# Designing a minibinder against a cell wall hydrolase

A leucine on a loop of this cell wall hydrolase marks one edge of the binding site. Beside it lies a patch of methionines and cysteines, then a helical stretch of serines and basic residues. The binder is a helical protein of 94 residues.

Target sequence: MSLLKGWLSERSKMVSQAVCLAMIMWGEARGEGTQGMIATAYTAVHRSEHYYFPKDVCQVMKQPGQYNFMQHKLPTTDEIKPLIPIAEMILKKKIQDPTKGAMYFHEKSIKPSWARNKPVKIAIGNHIFY

Starting binder: MEKEEIEEILEDAAEFLFEVDDIEELAFQIFLHLVYLDIDEDELLKAVEKVFKKIKGNENKKKLIKKLIKALKEAKEKGLSGSSLYEFVKEEMQ

Structure prediction before any mutation:
């Protein structure tokens, strides 16, 4: 098998992850503005880089129970197209991580049991990041 | 975009699809490429055949990829979109 085979498919792998990250930004933070969407996107990226999680952002997004929008409503192409370039920059680490390495978040208005004993890393907009 | 660049993009997408092992992920990636990346179904089908021959790929994998692309094309022609379209493609892999 040619080493070039894996090389040639890397563009599609990167682009597919950028689309998935844009879907997360839309599904979890579309009302939070750009900074909030960047923050929630970074939590997914950090998960994909941690050995407890799948290495692919699309697989992180599809983990059962993690991203509710996946069971309710998918974004339209028009809704995520403007987010895809931002998602690509995040994957390439060209936008600074505002979350201090966070892998979890929730809206300030809820108190999920998993957050009870986790130290807060930062609050951004209406979300608390861990 | 130049014709050669378009052909390279299509071939890269096809090669990527042959590398996706999980069938549910494959169905999702096909949906993603055709819906969110606006890749044309007929052009991707041509690229799948070309890449299959180039990499001497698995025949059953090629048949599955083509089946899912055709199912998505048919569902779009019937007016399905968004989540309904994705669910239809997922059902075709079962």
């Amino acid at each position: 098998m040619s080493l070039l085979k894996g090389w040639l498919s890397e563009r599609s792998k990167m682009v597919s992850q950028a689309v998935c990250l844009a879907m997360i930004m839309w599904g979890e933070a579309r009302g939070e503005g750009t900074q909030g969407m960047i923050a929630t996107a970074y939590t997914a990226v950090h998960r994909s880089e941690h050995y407890y999680f799948p290495k692919d952002v699309c697989q992180v997004m599809k983990q059962p129970g993690q991203y509710n929008f996946m069971q309710h409503k998918l974004p339209t192409t028009d809704e995520i197209k403007p987010l895809i370039p931002i998602a690509e920059m995040i994957l390439k680490k060209k936008i600074q991580d505002p979350t201090k390495g966070a892998m979890y978040f929730h809206e300030k208005s809820i108190k999920p049991s998993w957050a009870r004993n986790k130290p807060v890393k930062i609050a951004i907009g209406n979300h608390i990041f861990y | 975009m130049e014709k050669e660049e378009i052909e390279e993009i299509l071939e890269d997408a096809a090669e990527f699809l042959f590398e996706v092992d999980d069938i549910e992920e494959l169905a999702f990636q096909i949906f993603l490429h055709l819906v969110y990346l606006d890749i044309d179904e007929d052009e991707l089908l041509k690229a799948v055949e070309k890449v299959f021959k180039k990499i001497k790929g698995n025949e059953n994998k090629k048949k599955l990829i083509k089946k899912l692309i055709k199912a998505l094309k048919e569902a779009k022609e019937k007016g399905l979109s968004g989540s309904s379209l994705y669910e239809f493609v997922k059902e075709e892999m079962q």

Every structure here, and every verdict on whether a swap helps, hurts or leaves binding alone, comes from computation rather than measurement. Each variant is built on the baseline, the best design so far, and compared with it. Swaps are always in the binder and carry forward only where stated.

## Helix 1 and its neighbors

Q: Binder E19 hydrogen-bonds to target S9. What does E19L do?

A: It is predicted to weaken binding sharply. Leucine only grazes S9, and its side chain cannot hydrogen-bond. Binder D12 gains bonds to target S9 and S12, but binder F28 and Y36 lose some packing. This polar spot probably suits glutamate better.

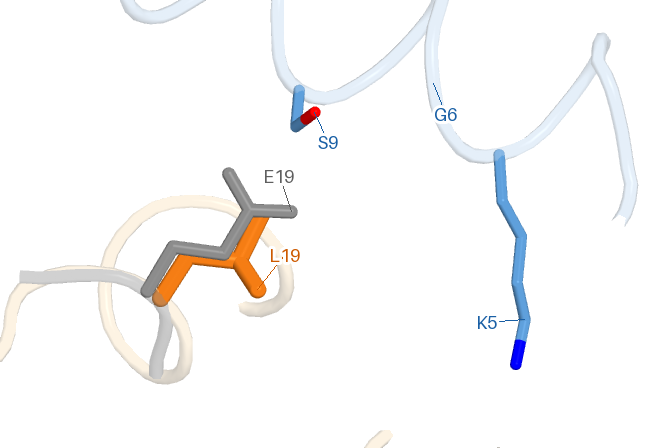
Close-up of E19L near target K5, G6 and S9, with the old side chain gray, the new one orange and target residues blue. Throughout, dashed lines are the polar contacts of just the one model drawn; the description keeps to bonds found in a majority of the models.

Q: Binder F16 rests on target S12 and K13, binder L32 on target S16 and V19, and binder Y86 on target L74. How does F16H/L32F/Y86A fare?

A: The combination is predicted to be very damaging, and no reliable pose emerges. A ring may crowd position 32 while the other swaps remove hydrophobic surface, but their effects cannot be separated.

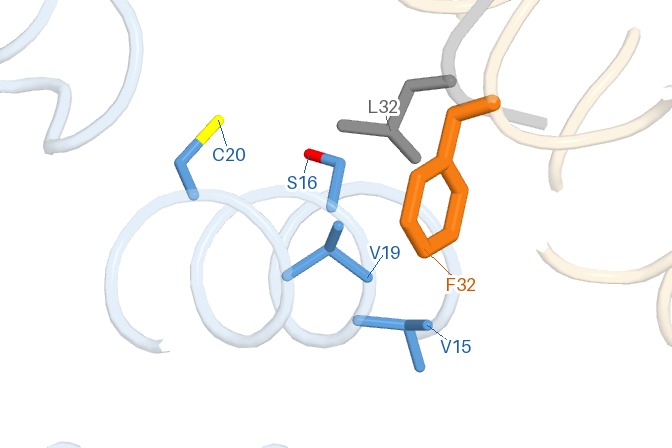
L32F, overlaid on the baseline pose, with target V15, S16, V19 and C20.

Q: Binder D12 forms a salt bridge with target R11 and a backbone hydrogen bond to target S12. What follows from D12R?

A: Predicted binding drops steeply. The arginine lies against target L8, making neither earlier interaction, and binder A13 loses its bond to S12. A positive charge beside target R11 is probably unwelcome.

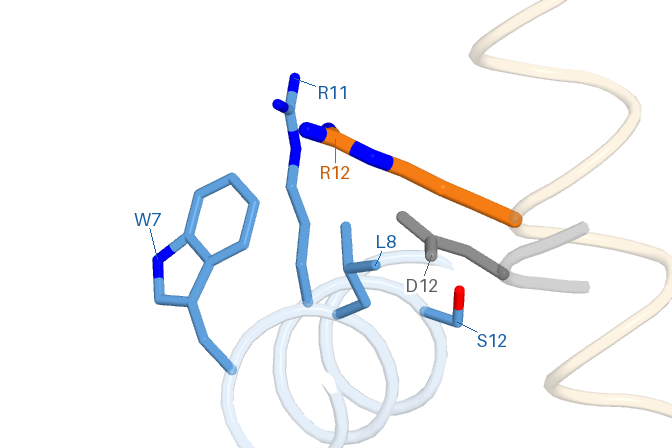
D12R with target W7, L8, R11 and S12.

## Around the target's L74 loop

Q: Binder E25 pairs with target K62 but sits near the like-charged D56, and binder Q29 skims target S16 and C58. Binder Y36 packs against target V19, M23, P75, T77 and I80 and hydrogen-bonds to the P75 backbone. What about E25A/Q29E/Y36V?

A: This variant is predicted to be severely damaging, and its placement is uncertain. Valine has neither tyrosine's reach nor its hydroxyl, making Y36V a plausible culprit, though the other swaps may contribute.

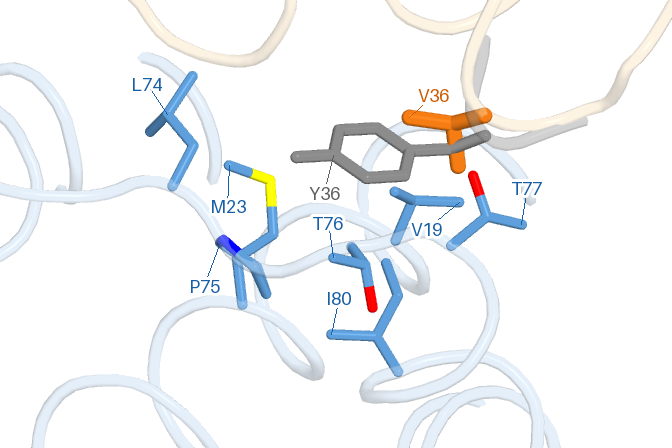
Y36V, overlaid on the baseline pose, with target V19, M23, L74 to T77 and I80.

Q: Binder F31 leans on target L74. What is the effect of F31S?

A: The swap is predicted to weaken binding greatly, leaving no dependable model of the complex. Small, polar serine presumably cannot cover the leucine as a ring does, and may also loosen the binder's own packing.

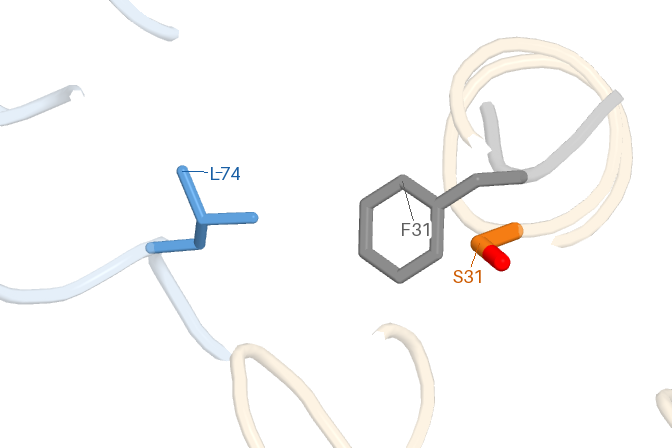
F31S with target L74.

Q: Binder E43 has no lasting target contact, binder S83 hydrogen-bonds to the backbone of target L74, and binder Y86 packs against that leucine. How does E43D/S83E/Y86F compare?

A: A heavy loss is predicted, with no well-defined pose. Glutamate cannot donate a hydrogen bond as serine can, and phenylalanine lacks tyrosine's hydroxyl, but no swap is tested alone here.

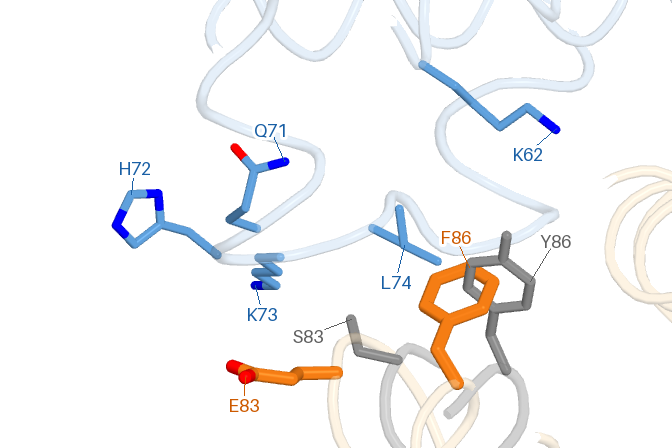
S83E and Y86F, overlaid on the baseline pose, with target K62 and Q71 to L74.

## The two ends of helix 2

Q: Binder F16 touches target S12 and K13, binder E25 bridges to target K62, and binder L37 packs against target V15 and V19. What does F16H/E25Y/L37W do?

A: It is predicted to be highly damaging. The binder shifts: histidine only brushes target S9, tyrosine grazes target D56 and Q59, and tryptophan lies on target R11 and V15. Binder D12, A13 and E19 lose polar contacts, suggesting that the swaps together unseat helix 1.

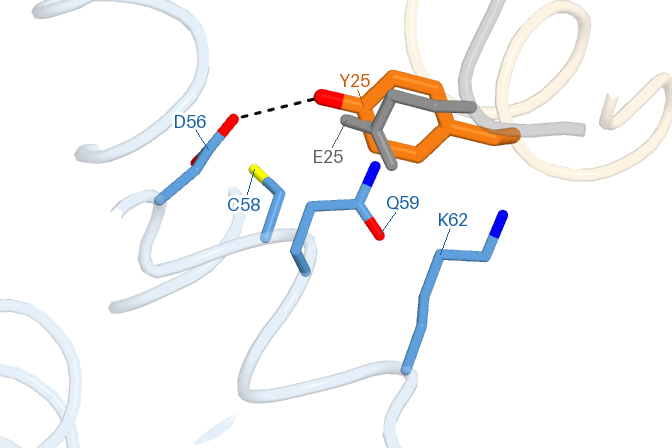
E25Y with target D56, C58, Q59 and K62.

Q: Binder E25 lies between an attraction to target K62 and a repulsion from target D56. What happens with E25W alone?

A: The swap is predicted to be tolerated, with no clear gain, so the baseline stands. Tryptophan packs against target C58, Q59 and K62, and the pose shifts. Binder L32, H33 and V35 gain packing, while binder F28 loses some and E19 loses its hydrogen bond. These changes apparently balance, so neither that bond nor the K62 salt bridge seems indispensable.

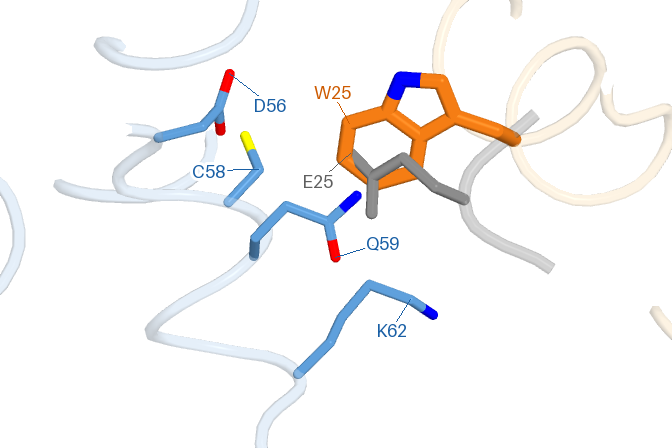
E25W with target D56, C58, Q59 and K62.

Q: Binder L37 sits against target V15 and V19. How does L37R fare?

A: Binding is predicted to be far weaker, and the binder finds no convincing position. The likely problem is a charge placed against nonpolar valines, with the positive target R11 nearby.

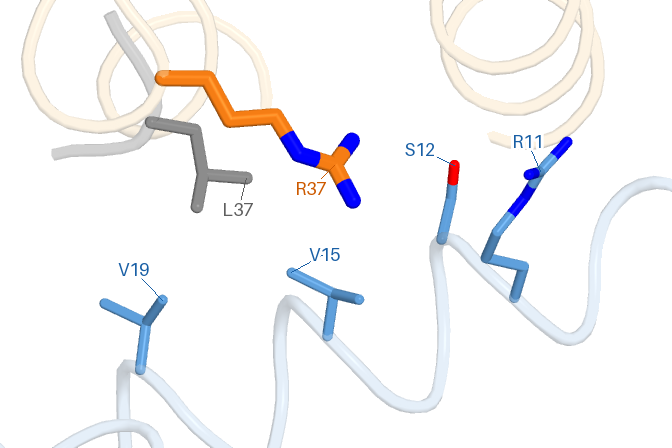
L37R, overlaid on the baseline pose, with target R11, S12, V15 and V19.

## The middle of helix 2, and helix 5

Q: Binder L32 packs against target S16 and V19, binder S83 bonds to the target L74 backbone, and binder E87 makes no persistent target contact. What comes of L32I/S83K/E87K?

A: The set is predicted to be advantageous and becomes the baseline. Isoleucine keeps leucine's partners, K83 bonds to the target Q71 backbone and packs against L74, and K87 stays out of contact. Binder I9 now meets target R11 and binder F16 meets target S16, although binder D12 loses its salt bridge. Lysine's longer reach may help, but no swap can be credited individually.

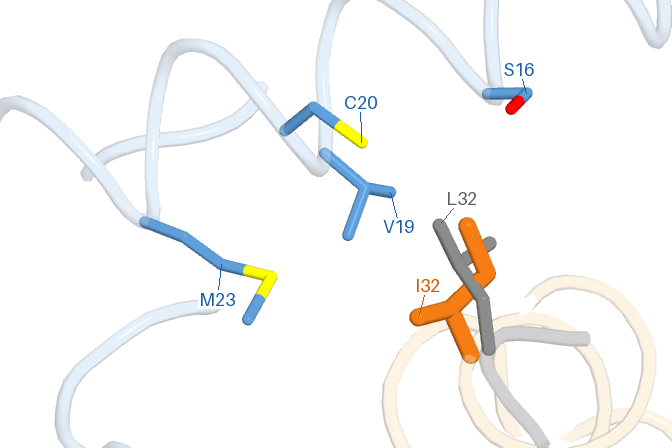
L32I with target S16, V19, C20 and M23.

Q: Binder F28 nestles against target C20, M23, C58 and M61. What does F28Q do?

A: It is predicted to weaken binding substantially. Glutamine leaves that patch to hydrogen-bond with target Q59 and lie against K62, while binder E24 replaces E25 as the partner of K62. The new polar contacts seem a poor substitute for covering hydrophobic, sulfur-bearing side chains.

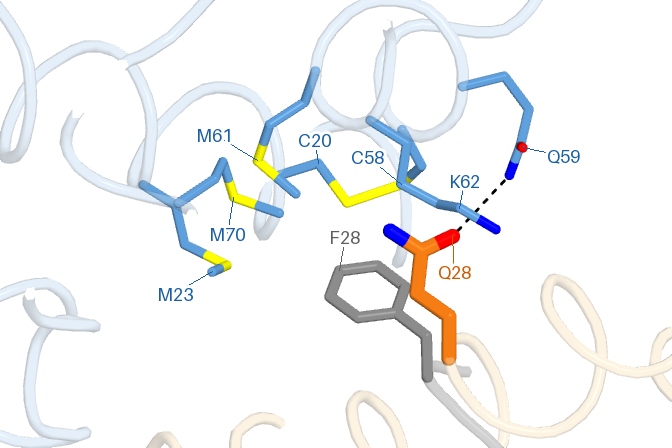
F28Q with target C20, M23, C58, Q59, M61, K62 and M70.

Q: Binder Y86 rests against target L74. What is the result of Y86W?

A: The swap is predicted to be damaging, though less so than F28Q. Tryptophan keeps no stable target contact, and binder F28 picks up target K62. The larger ring probably fits poorly beside the loop.

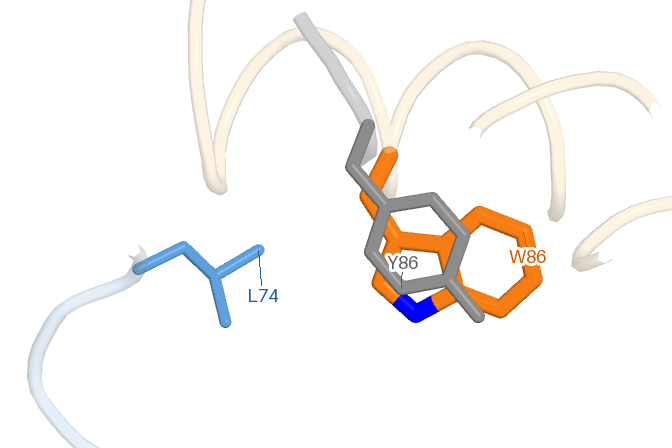
Y86W with target L74.

Q: Binder D12 now packs against target L8 and S9 and hydrogen-bonds to S9 and S12. Binder F28 covers the methionine patch, and binder I32 touches target S16 and V19. What about D12R/F28H/I32A?

A: The predicted damage is large, and no trustworthy pose results. D12R alone was already predicted to be costly. A more polar ring at 28 and a smaller side chain at 32 may add to that, but their shares are unknown.

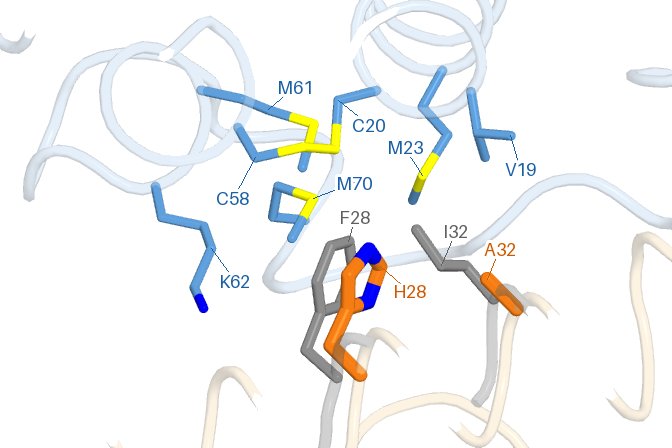
F28H and I32A, overlaid on the baseline pose, with target V19, C20, M23, C58, M61, K62 and M70.

Q: Binder H33 lightly touches target S12 and S16. How does H33L turn out?

A: Predicted binding falls markedly. Leucine makes no steady target contact, and binder I9, I32 and Y86 each lose packing. Histidine may suit the nearby serines better, but its faint contacts do not explain so large a loss.

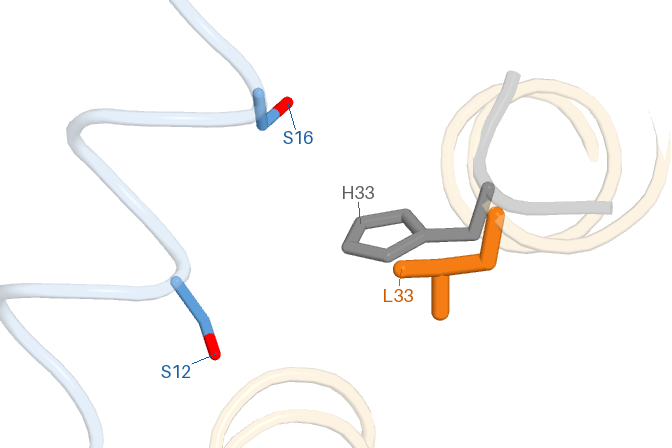
H33L with target S12 and S16.

## Target L8 and the methionine patch

Q: Binder E15 lies against target L8. What does E15I do?

A: It is predicted to strengthen binding, and joins the baseline. Isoleucine packs against the same leucine, and binder E19 gains a salt bridge with target K13. A hydrocarbon side chain is probably a better neighbor for L8 than a charged one.

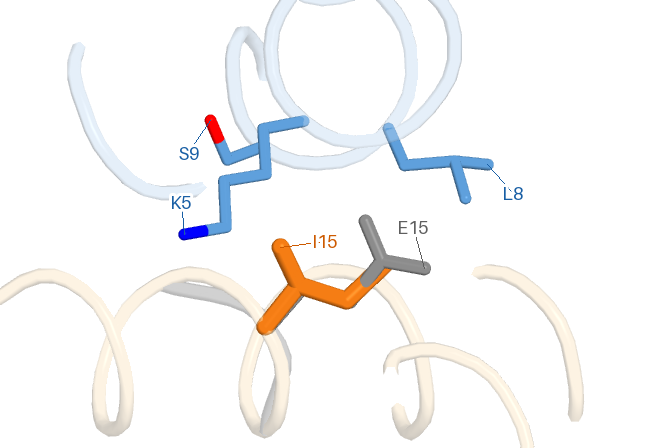
E15I with target K5, L8 and S9.

Q: In this baseline, binder F28 packs against target C20, M23 and M61. What follows from F28E?

A: The swap is predicted to be deeply damaging, and the complex cannot be modelled with confidence. Burying a carboxylate against this nonpolar patch is likely expensive, even with target K62 nearby.

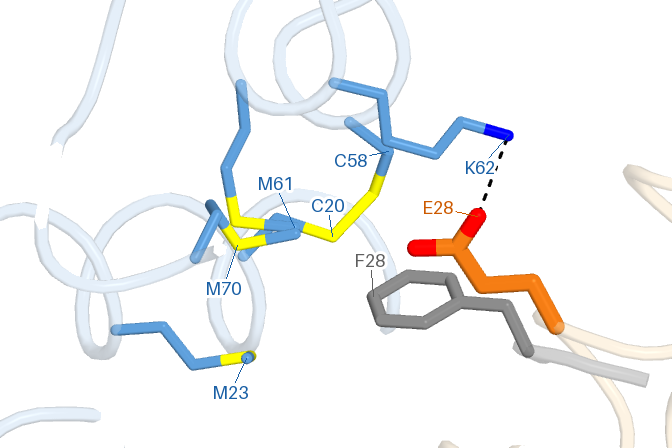
F28E with target C20, M23, C58, M61, K62 and M70.

Q: Starting from those same F28 contacts, how does F28M fare?

A: It is predicted to weaken binding, though less than glutamine or glutamate did. Methionine packs against target C58, M61 and K62 but misses C20 and M23, and binder E25 loses its salt bridge. Hydrophobicity seems to help, with a broad, rigid ring covering the patch best.

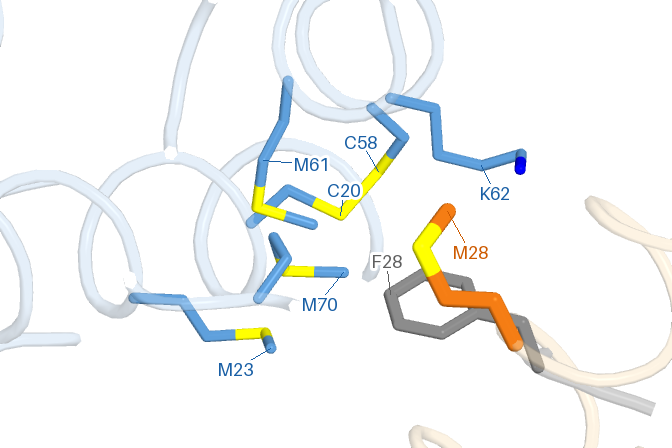
F28M with target C20, M23, C58, M61, K62 and M70.

## The complete interface

The best design overall carries E15I/L32I/S83K/E87K. It is predicted to bind more strongly than the starting design, and its interface is modelled with confidence.

Final binder: MEKEEIEEILEDAAIFLFEVDDIEELAFQIFIHLVYLDIDEDELLKAVEKVFKKIKGNENKKKLIKKLIKALKEAKEKGLSGKSLYKFVKEEMQ

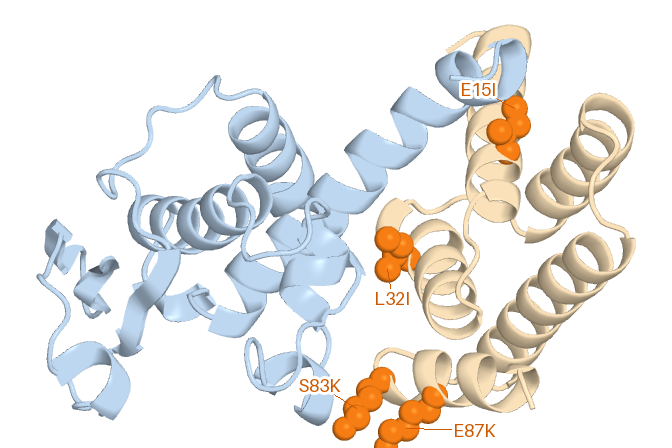
The whole final complex, with the target pale blue, the binder pale orange and side chains that differ from the start as orange spheres.

## What this target wants

The predictions favor a hydrophobic face on binder helix 2: phenylalanine at 28 against target C20, M23 and M61, phenylalanine at 31 against target L74, and leucine at 37 against target V15 and V19. Binder I32 and Y36 complete that face, although they were varied only in combinations. Beside the target's loop, tyrosine is favored over tryptophan at binder position 86, and K83 reaches the target Q71 backbone, with its individual benefit unresolved.

On helix 1, the predictions favor isoleucine at 15 against target L8, with acids at 12 and 19 facing the target's serines and basic residues. Binder F16 packs between them. Histidine is preferred to leucine at 33, while position 25 accepts either glutamate or tryptophan.

The choices to avoid, on these predictions, are arginine at binder positions 12 or 37, polar or charged side chains at 28, serine at 31, and leucine at 19 or 33.